# Mutating a minibinder against a Burkholderia phage tail assembly protein

The target is a phage tail assembly protein from Burkholderia.

Target sequence: MALIDGVSVKLGARDFVIPPLNFKLLQTLAEPLAVVNKGGSFVSDPETRAAFVAVITACVQRNYPEVTNDDMLDLLDVSNAQAAMLALLGVSGYEAKPNGKGAAQVGESAGTASTTT

Starting binder sequence: SKKEEAQLFKGIIIFVSLPLNVLRGTVKQKMKERPKDKKVIAARKRRKKSAKKLKRLKKKLIKSPSSDKKMEIGLEMLEEARELFNVVMNA

Here is the predicted structure of the unmutated complex.
């Protein structure tokens, strides 16, 4: 199966190509996205944490339908969850035109640096 | 349909609000790391300004009488959210 274009993100020992949010996901994820929009901390607030995991998992499942919410709970942590969400937003239409034409696959740390890729 | 249109605009509002809220942690971290960096200070200030603008535009979108006007406001919100995202990420 060909993967949907997306952003490469390393979570734990696994590499994922995470496709962008689409209008279907914006509709089906409305409740967890509303929780994200409250601005709570995914570190200290279980509801915000579950919402981060749900949004990231749904996008990952577009390319990796076998990946479960529990799998993502194992792979996401404090150091990578913010970066994964930012990378997801970038590929979803927020990324500026990158300086580098060879914007390669995103590295392991802060995927927020779309130019480091 | 009218239901599908309402869900579309609800989704647009949710989407354009995401950078405002997700980037809060990023701005805090950059301020912690580089508190005197002019770009970081400007990014924090821009986020606060964007919050006010997006709140105003959201109210205007909800009250708009036509789908064409709602879409126009939604695109303005999206552009503001994109500018904020890139200002913070490049700081």
């Amino acid at each position: 199966m060909a993967l949907i274009d997306g952003v490469s993100v390393k979570l734990g020992a696994r590499d994922f190509v995470i496709p962008p949010l689409n209008f279907k996901l914006l509709q089906t994820l409305a409740e967890p996205l509303a929780v994200v929009n409250k601005g709570g901390s995914f570190v200290s607030d279980p509801e915000t944490r579950a919402a981060f995991v749900a949004v990231i998992t749904a996008c990952v499942q577009r390319n990796y339908p076998e990946v479960t919410n529990d799998d993502m709970l194992d792979l996401l942590d404090v150091s990578n969850a913010q970066a994964a969400m930012l990378a997801l937003l970038g590929v979803s239409g927020y990324e500026a035109k990158p300086n580098g034409k060879g914007a390669a696959q995103v590295g392991e740390s802060a995927g927020t640096a779309s130019t480091t890729t | 349909s009218k239901k599908e249109e309402a869900q579309l605009f609800k989704g647009i509002i949710i989407f354009v609000s995401l950078p405002l809220n997700v980037l809060r942690g990023t701005v805090k971290q950059k301020m912690k790391e580089r508190p005197k960096d002019k770009k970081v200070i400007a990014a924090r200030k821009r986020r606060k300004k964007s919050a006010k603008k997006l709140k105003r535009l959201k109210k205007k979108l909800i009250k708009s009488p036509s789908s064409d006007k709602k879409m126009e406001i939604g695109l303005e919100m999206l552009e503001e959210a994109r500018e904020l995202f890139n200002v913070v990420m490049n700081a």

Every structure and binding outcome described here is predicted by computation, and none has been measured.

## Glutamine 7 to asparagine, lysine 58 to alanine

Q: The starting binder is the first template, the design to beat. Its Gln7 rests against target Gln27, while Lys58 has no stable contact. What happens when both are shortened?

A: Predicted affinity falls sharply, and no reliable binding pose emerges. Asparagine may reach Gln27 less well, but this candidate cannot separate the two mutations.

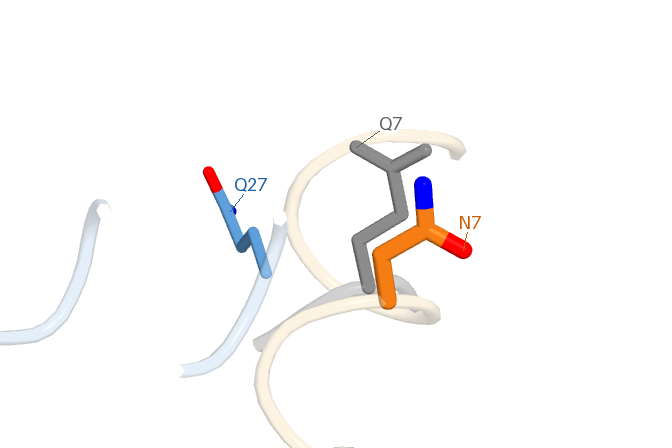
Glutamine 7 to asparagine, with the old side chain gray, the new one orange and target Gln27 blue. Dashes in these pictures mark polar contacts in a single prediction; only those that persist from model to model count as bonds in the text.

## Alanine 81 to phenylalanine, phenylalanine 85 to tyrosine

Q: In the binder's third helix, Ala81 touches target Tyr94, and Phe85 lies against target Leu89, Gly90, Tyr94 and Glu95. How do an added ring and hydroxyl fare?

A: There is a large fall in predicted affinity, with the binder's placement left uncertain. The ring may crowd Tyr94, or the hydroxyl may be costly to bury.

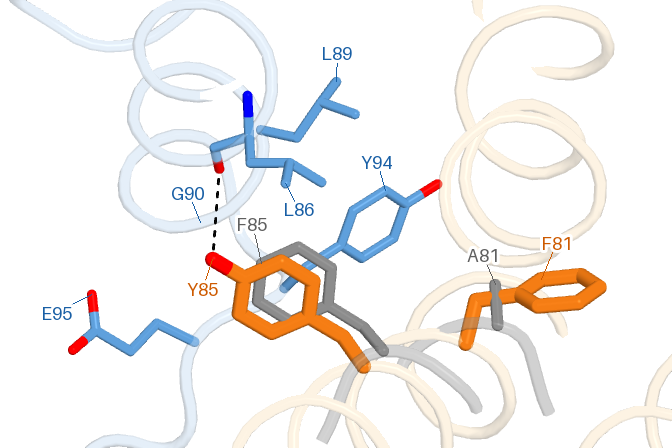
Alanine 81 to phenylalanine and phenylalanine 85 to tyrosine, near target Leu89, Gly90 and Tyr94.

## Leucine 18 to alanine

Q: Leu18, in the binder's first helix, contacts target Leu33, Val36 and Leu89, and its backbone hydrogen-bonds to target Asn37. What does trimming it do?

A: Predicted affinity falls steeply, and no convincing complex forms. A lone methyl probably leaves this hydrophobic patch unfilled.

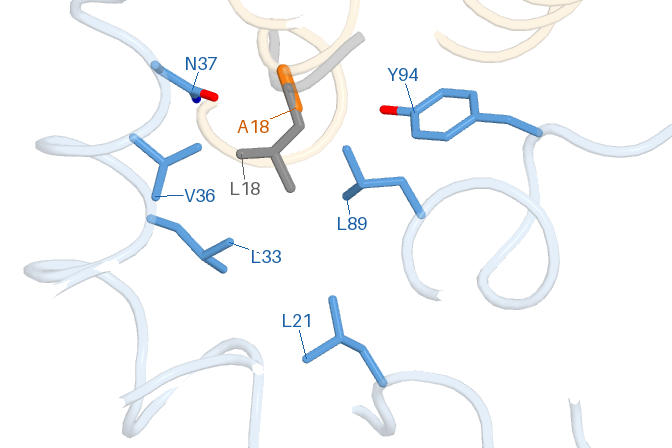
Leucine 18 to alanine, among target Leu33, Val36, Asn37 and Leu89.

## Leucine 18 to isoleucine, asparagine 86 to leucine

Q: Binder Leu18 occupies that patch, while binder Asn86 hydrogen-bonds to the backbone of target Tyr94. What if one is reshaped and the other made nonpolar?

A: Predicted affinity falls, and the pose is uncertain. Leucine's side chain cannot make the hydrogen bond, and isoleucine branches differently, so either could be responsible.

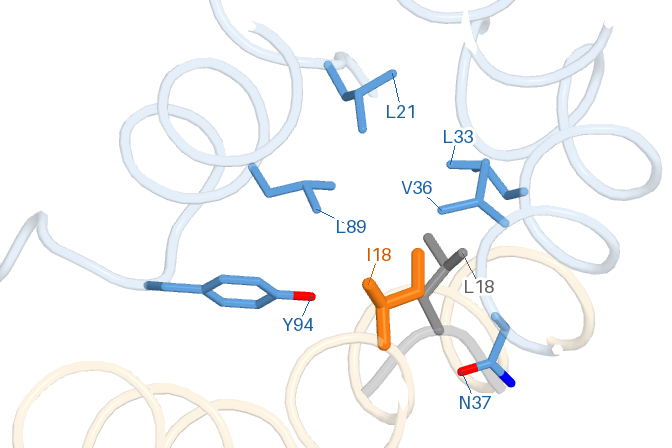
Leucine 18 to isoleucine, with target Leu33, Val36 and Leu89.

## Isoleucine 41 to leucine

Q: Ile41, in the binder's second helix, makes no lasting target contact. Does its branching matter?

A: Predicted affinity holds about level. Leucine also stays off the target, which probably explains the indifference, and the template is kept.

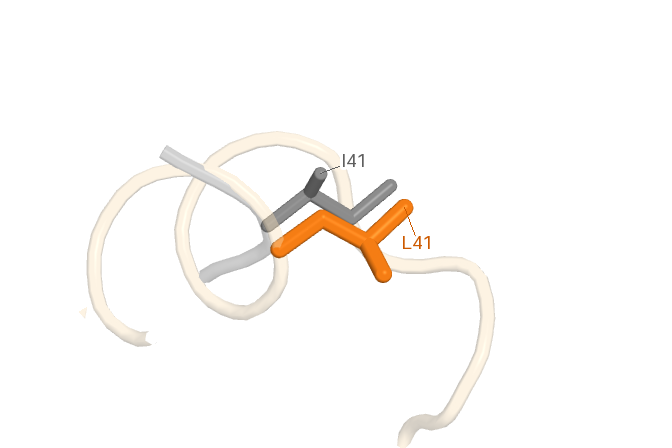
Isoleucine 41 to leucine, with no target residue close enough to draw.

## Arginine 82 to tryptophan

Q: Binder Arg82 hydrogen-bonds to the backbone of target Gly93 and leans on Tyr94 next to it. How does a broad aromatic ring compare?

A: The candidate's predicted affinity falls far below the template's, without a dependable pose. Rigid tryptophan may not fit where flexible arginine does.

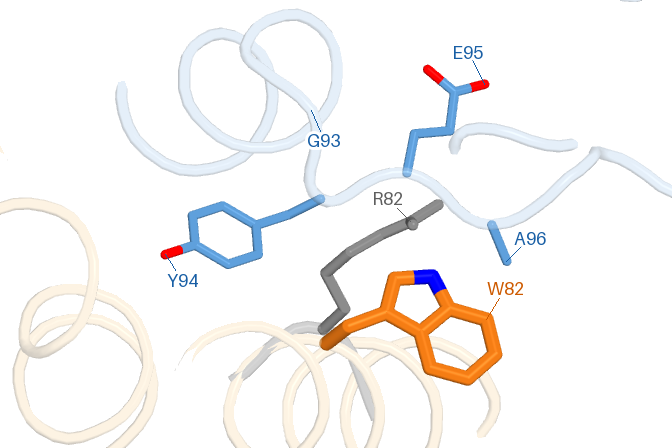
Arginine 82 to tryptophan, overlaid on the earlier pose beside target Gly93 and Tyr94.

## Phenylalanine 15 to serine

Q: Binder Phe15 nestles against target Leu26, Ser92 and Tyr94, with a backbone hydrogen bond to the last. What follows from a small polar replacement?

A: Predicted affinity falls heavily, and the binder cannot be placed with confidence. Serine likely leaves a gap where the ring covers nonpolar surface.

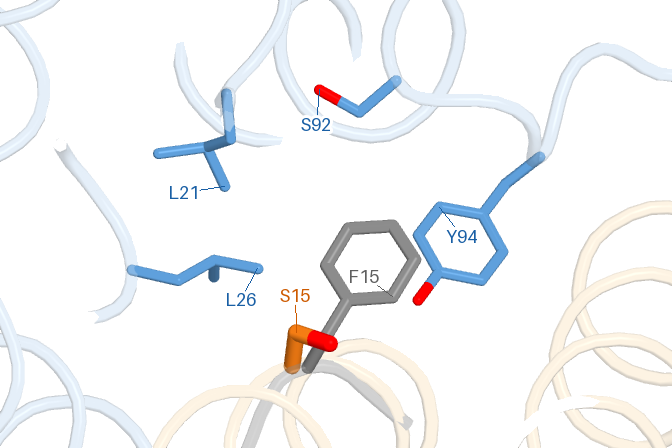
Phenylalanine 15 to serine, with target Leu21, Leu26, Ser92 and Tyr94.

## Phenylalanine 85 to asparagine

Q: Binder Phe85 covers target Leu89, Gly90, Tyr94 and Glu95. What does an amide do there?

A: It brings a steep fall in predicted affinity and no trustworthy pose. This surface appears to favor a broad nonpolar partner.

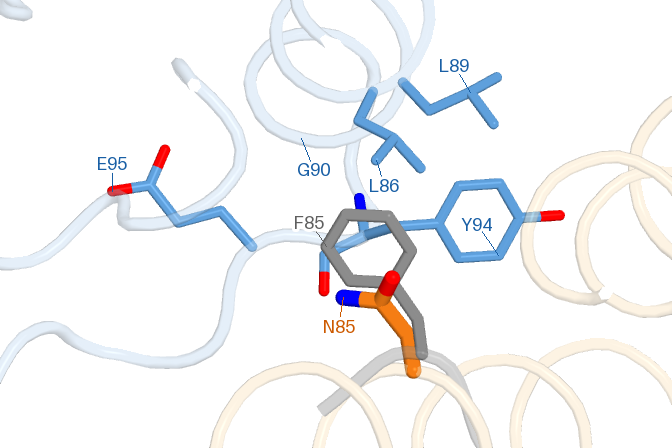
Phenylalanine 85 to asparagine, overlaid on the earlier pose near target Leu89, Gly90 and Tyr94.

## Alanine 81 to threonine

Q: Binder Ala81 meets target Tyr94 with a single methyl. What comes of a small branched side chain?

A: Predicted affinity rises sharply, and this candidate becomes the template. Thr81 still touches Tyr94. Elsewhere, binder Glu4 and Leu8 gain contact with target Gln27, and binder Lys10 with target Ala30. Binder Ile14 and Leu18 lose their backbone hydrogen bonds to target Asn37, and Leu18 leaves target Leu33. The modest extra bulk may adjust how the first helix sits.

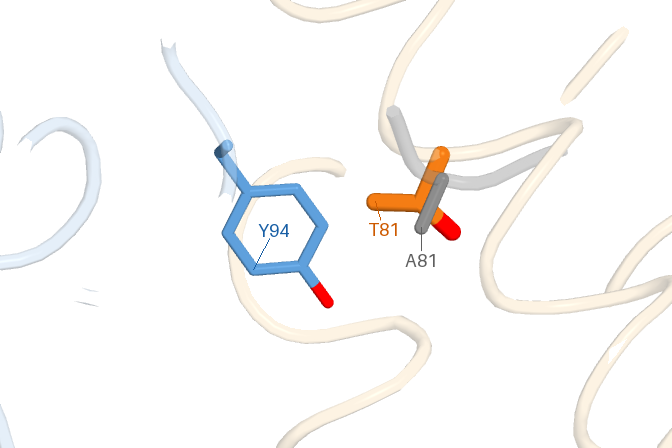
Alanine 81 to threonine, beside target Tyr94.

## Lysine 39 to aspartate

Q: Lys39, in the binder's second helix, has no persistent target contact. What does reversing its charge do?

A: Predicted affinity falls a long way. Asp39 also stays off the target, yet binder Glu4 loses target Gln27, and binder Lys10 loses target Ala30 and a salt bridge to Glu31. Contacts at position 39 do not explain this.

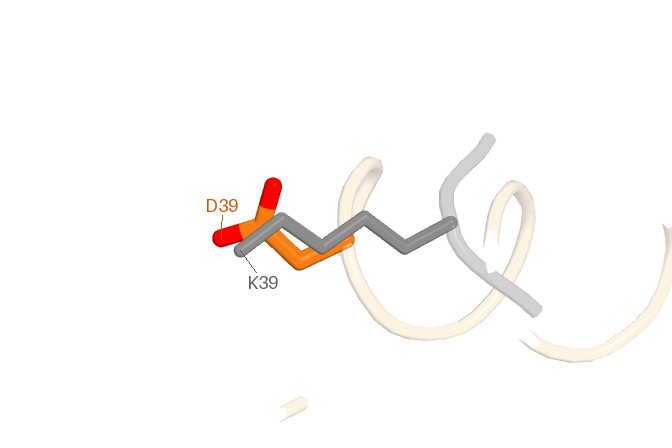
Lysine 39 to aspartate, with no target residue near enough to show.

## Glycine 11 to tryptophan, arginine 82 to isoleucine

Q: Binder Gly11 grazes target Leu26 and Ala30, while binder Arg82 engages target Gly93 and Tyr94. How do two hydrophobic replacements fare?

A: Together they produce a large fall in predicted affinity. Trp11 reaches target Gln27, while binder Glu4, Leu8 and Lys10 lose their recently gained contacts. Ile82 keeps Tyr94 but lacks the hydrogen bond to Gly93. Crowding by tryptophan or the missing bond could be to blame.

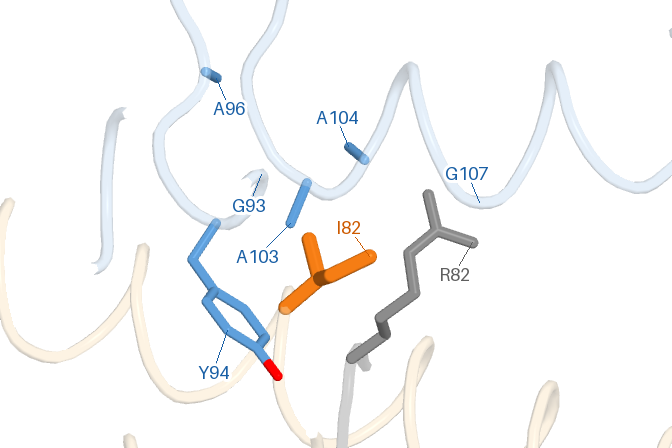
Arginine 82 to isoleucine, near target Gly93, Tyr94 and Ala96.

## Glutamine 7 to asparagine

Q: Binder Gln7 still rests on target Gln27. What happens when it alone is shortened?

A: Predicted affinity falls. Asn7 retains Gln27, although distant binder Asn21 loses target Gly39. Glutamine's extra reach may seat the helix better.

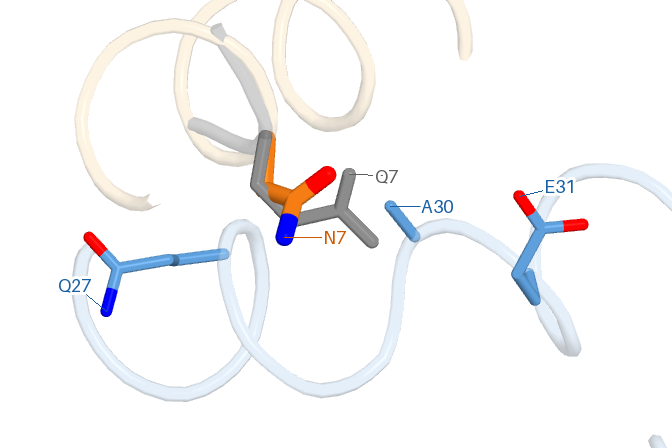
Glutamine 7 to asparagine, with target Gln27, Ala30 and Glu31.

## Leucine 18 to proline

Q: Binder Leu18 now touches target Val36, Asn37 and Leu89. How does proline serve here?

A: Predicted affinity falls severely, leaving no credible pose. Proline probably distorts the helix and, like alanine, lacks leucine's reach.

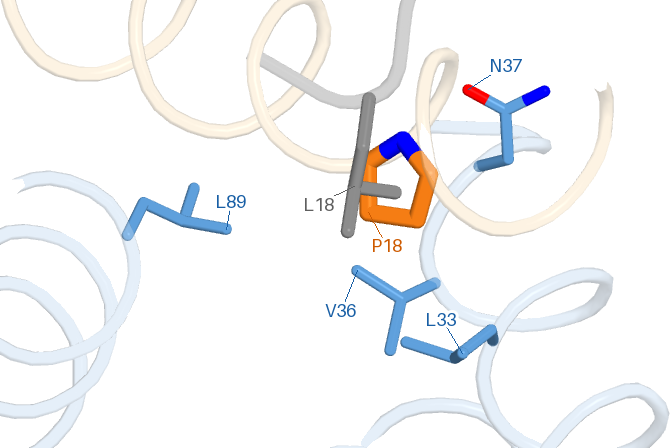
Leucine 18 to proline, overlaid on the earlier pose by target Val36, Asn37 and Leu89.

## Valine 22 to tyrosine, asparagine 86 to glutamine

Q: Binder Val22 contacts target Gln82, Met85, Leu86 and Leu89. Binder Asn86 hydrogen-bonds to the target backbone at Tyr94 and Ala96. What if both grow?

A: A sharp fall in predicted affinity follows, with the pose unresolved. Tyrosine may overfill valine's space, or glutamine may misplace the amide.

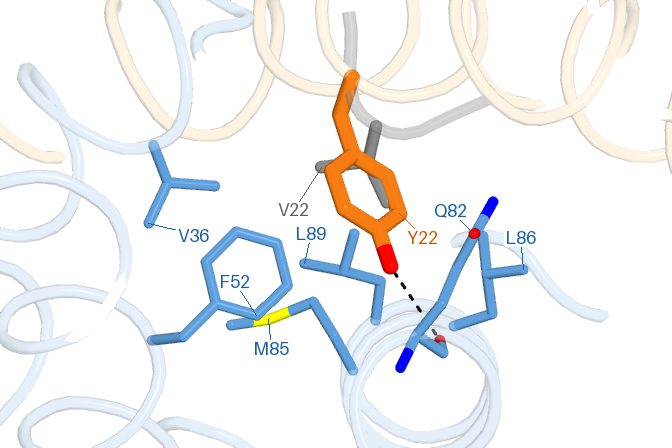
Valine 22 to tyrosine, among target Gln82, Met85, Leu86 and Leu89.

## Threonine 26 to isoleucine

Q: Binder Thr26 hydrogen-bonds to target Gln82 and touches target Leu86. What comes of trading its hydroxyl for hydrocarbon?

A: Predicted affinity falls steeply, and no reliable pose remains. This template's arrangement may depend on the hydrogen bond, which isoleucine cannot supply.

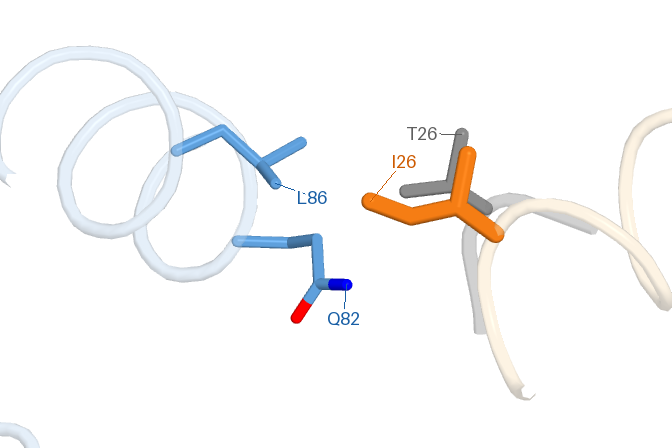
Threonine 26 to isoleucine, beside target Gln82 and Leu86.

## Glutamine 7 to lysine, proline 19 to glutamine

Q: In the binder's first helix, Gln7 contacts target Gln27 and Pro19 contacts target Tyr94. What results from adding a charge and removing the proline?

A: Predicted affinity falls, and the pose shifts. Lys7 only brushes the target, while Gln19 touches target Leu89 and hydrogen-bonds to its backbone. Binder Ile14, Phe15 and Ser17 gain contacts, but Glu4 and Lys10 lose theirs, including the salt bridge to target Glu31. Those losses may outweigh the gains.

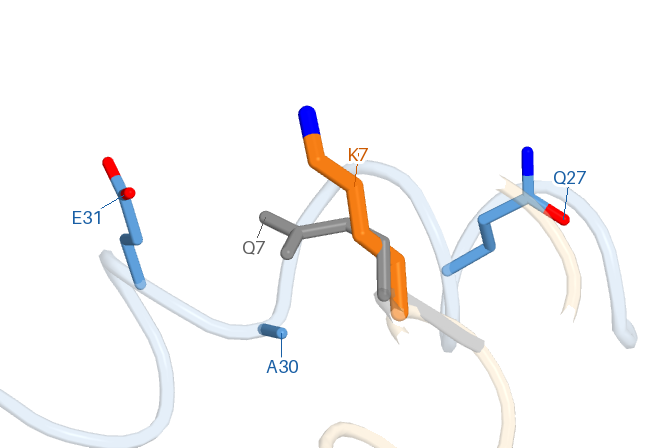
Glutamine 7 to lysine, near target Gln27, Ala30 and Glu31.

## Proline 19 to threonine, threonine 26 to isoleucine

Q: Binder Pro19 lies against target Tyr94, and binder Thr26 engages target Gln82 and Leu86. What happens when they change together?

A: Predicted affinity rises, and both mutations join Thr81 in the template. In a shifted pose, Thr19 skims target Leu89 and Ile26 keeps Leu86. Binder Ile14 gains target Ala30, binder Phe15 gains Leu89, and binder Ser17 hydrogen-bonds to target Asn37. Losses include Phe15's backbone bond to Tyr94.

Since Ile26 alone is strongly unfavorable, its effect depends on position 19. Removing proline may let the helix settle without needing the Gln82 bond, though Thr19 is not tested alone.

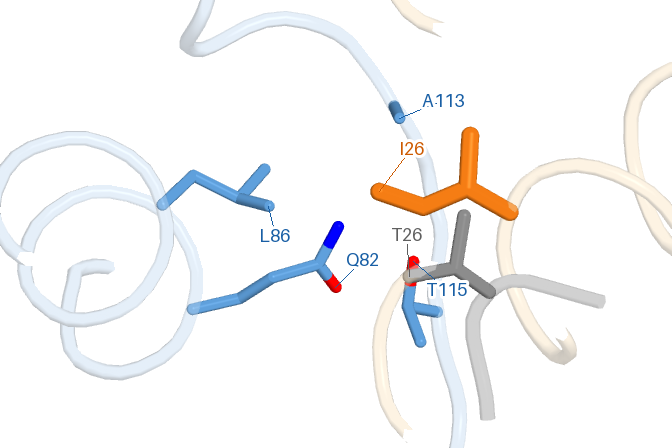
Threonine 26 to isoleucine, with target Gln82, Leu86, Ala113 and Thr115.

## Methionine 89 to glutamate

Q: Met89, near the binder's end, makes only glancing contact with target Leu86 and Ser109. How does a negative charge fare?

A: Predicted affinity falls. Glu89 finds no stable partner, the pose moves, and binder Leu18 loses a backbone hydrogen bond to target Asn37. A carboxylate may suit the nonpolar Leu86 poorly.

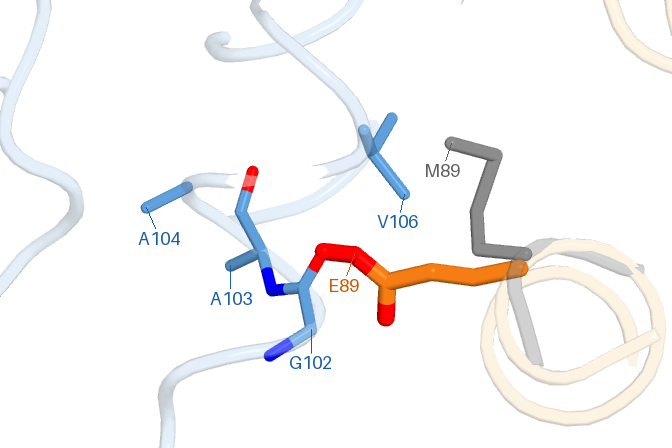
Methionine 89 to glutamate, with the old binder overlaid on the new pose near target Gly102, Ala103, Ala104 and Val106.

## Glutamine 29 to leucine, methionine 89 to valine

Q: Binder Gln29 has no lasting contact, while binder Met89 brushes target Leu86 and Ser109. What do two branched nonpolar residues bring?

A: The pair brings a fall in predicted affinity, and neither holds a target contact. Methionine's length may matter, but Leu29 could also contribute.

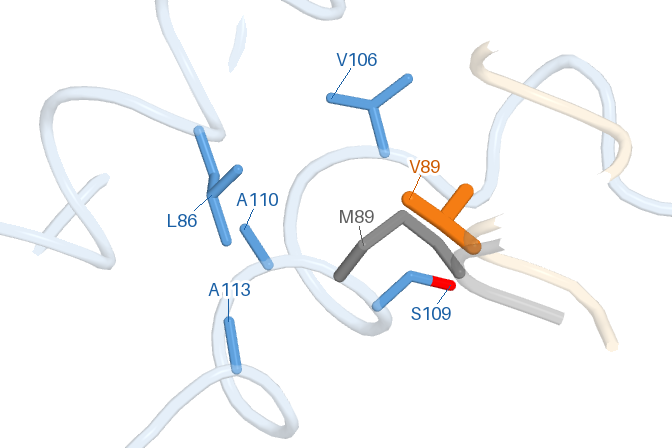
Methionine 89 to valine, near target Leu86, Val106 and Ser109.

## The resulting binder and what the target favors

The best design carries proline 19 to threonine, threonine 26 to isoleucine and alanine 81 to threonine. Its predicted affinity is far above the starting binder's, and its interface is modelled with confidence.

Final sequence: SKKEEAQLFKGIIIFVSLTLNVLRGIVKQKMKERPKDKKVIAARKRRKKSAKKLKRLKKKLIKSPSSDKKMEIGLEMLEETRELFNVVMNA

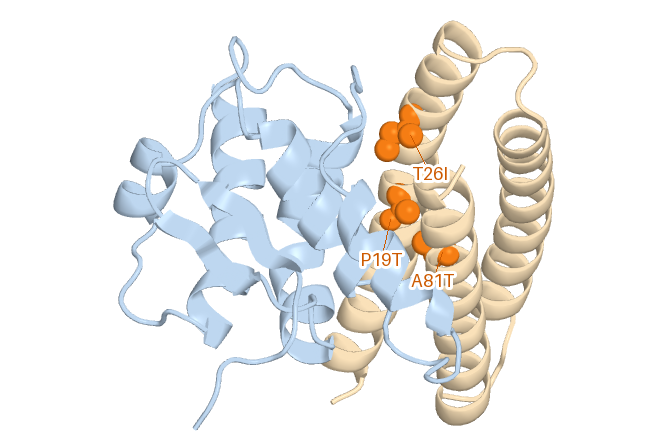
The whole final complex, with the target pale blue, the binder pale orange and the mutated side chains as orange spheres.

The predictions favor a hydrophobic face along the binder's first helix. Ile14 covers target Ala30, Leu33 and Ala34; aromatic Phe15 meets target Leu21, Leu26 and Leu89; and Leu18 reaches target Val36 and Leu89. Compact Val22 and Ile26 extend that face over target Leu89 and Leu86, with Ile26 favored only alongside Thr19.

Polar side chains border this face. Binder Gln7 and Lys10 pair with target Glu31, and binder Ser17 and Asn21 with target Asn37. On the binder's third helix, the predictions prefer small, branched threonine at 81, arginine at 82 to bond with the target backbone, phenylalanine at 85 over target Leu86, Leu89 and Gly90, and methionine at 89.

They disfavor shrinking binder residues 7, 15, 18 or 85, placing proline at 18, or putting tryptophan at 82. Bulky rings at 11, 22 and 81 are suspect, though tested only in pairs. Even away from the interface, they favor keeping binder Lys39 over reversing its charge.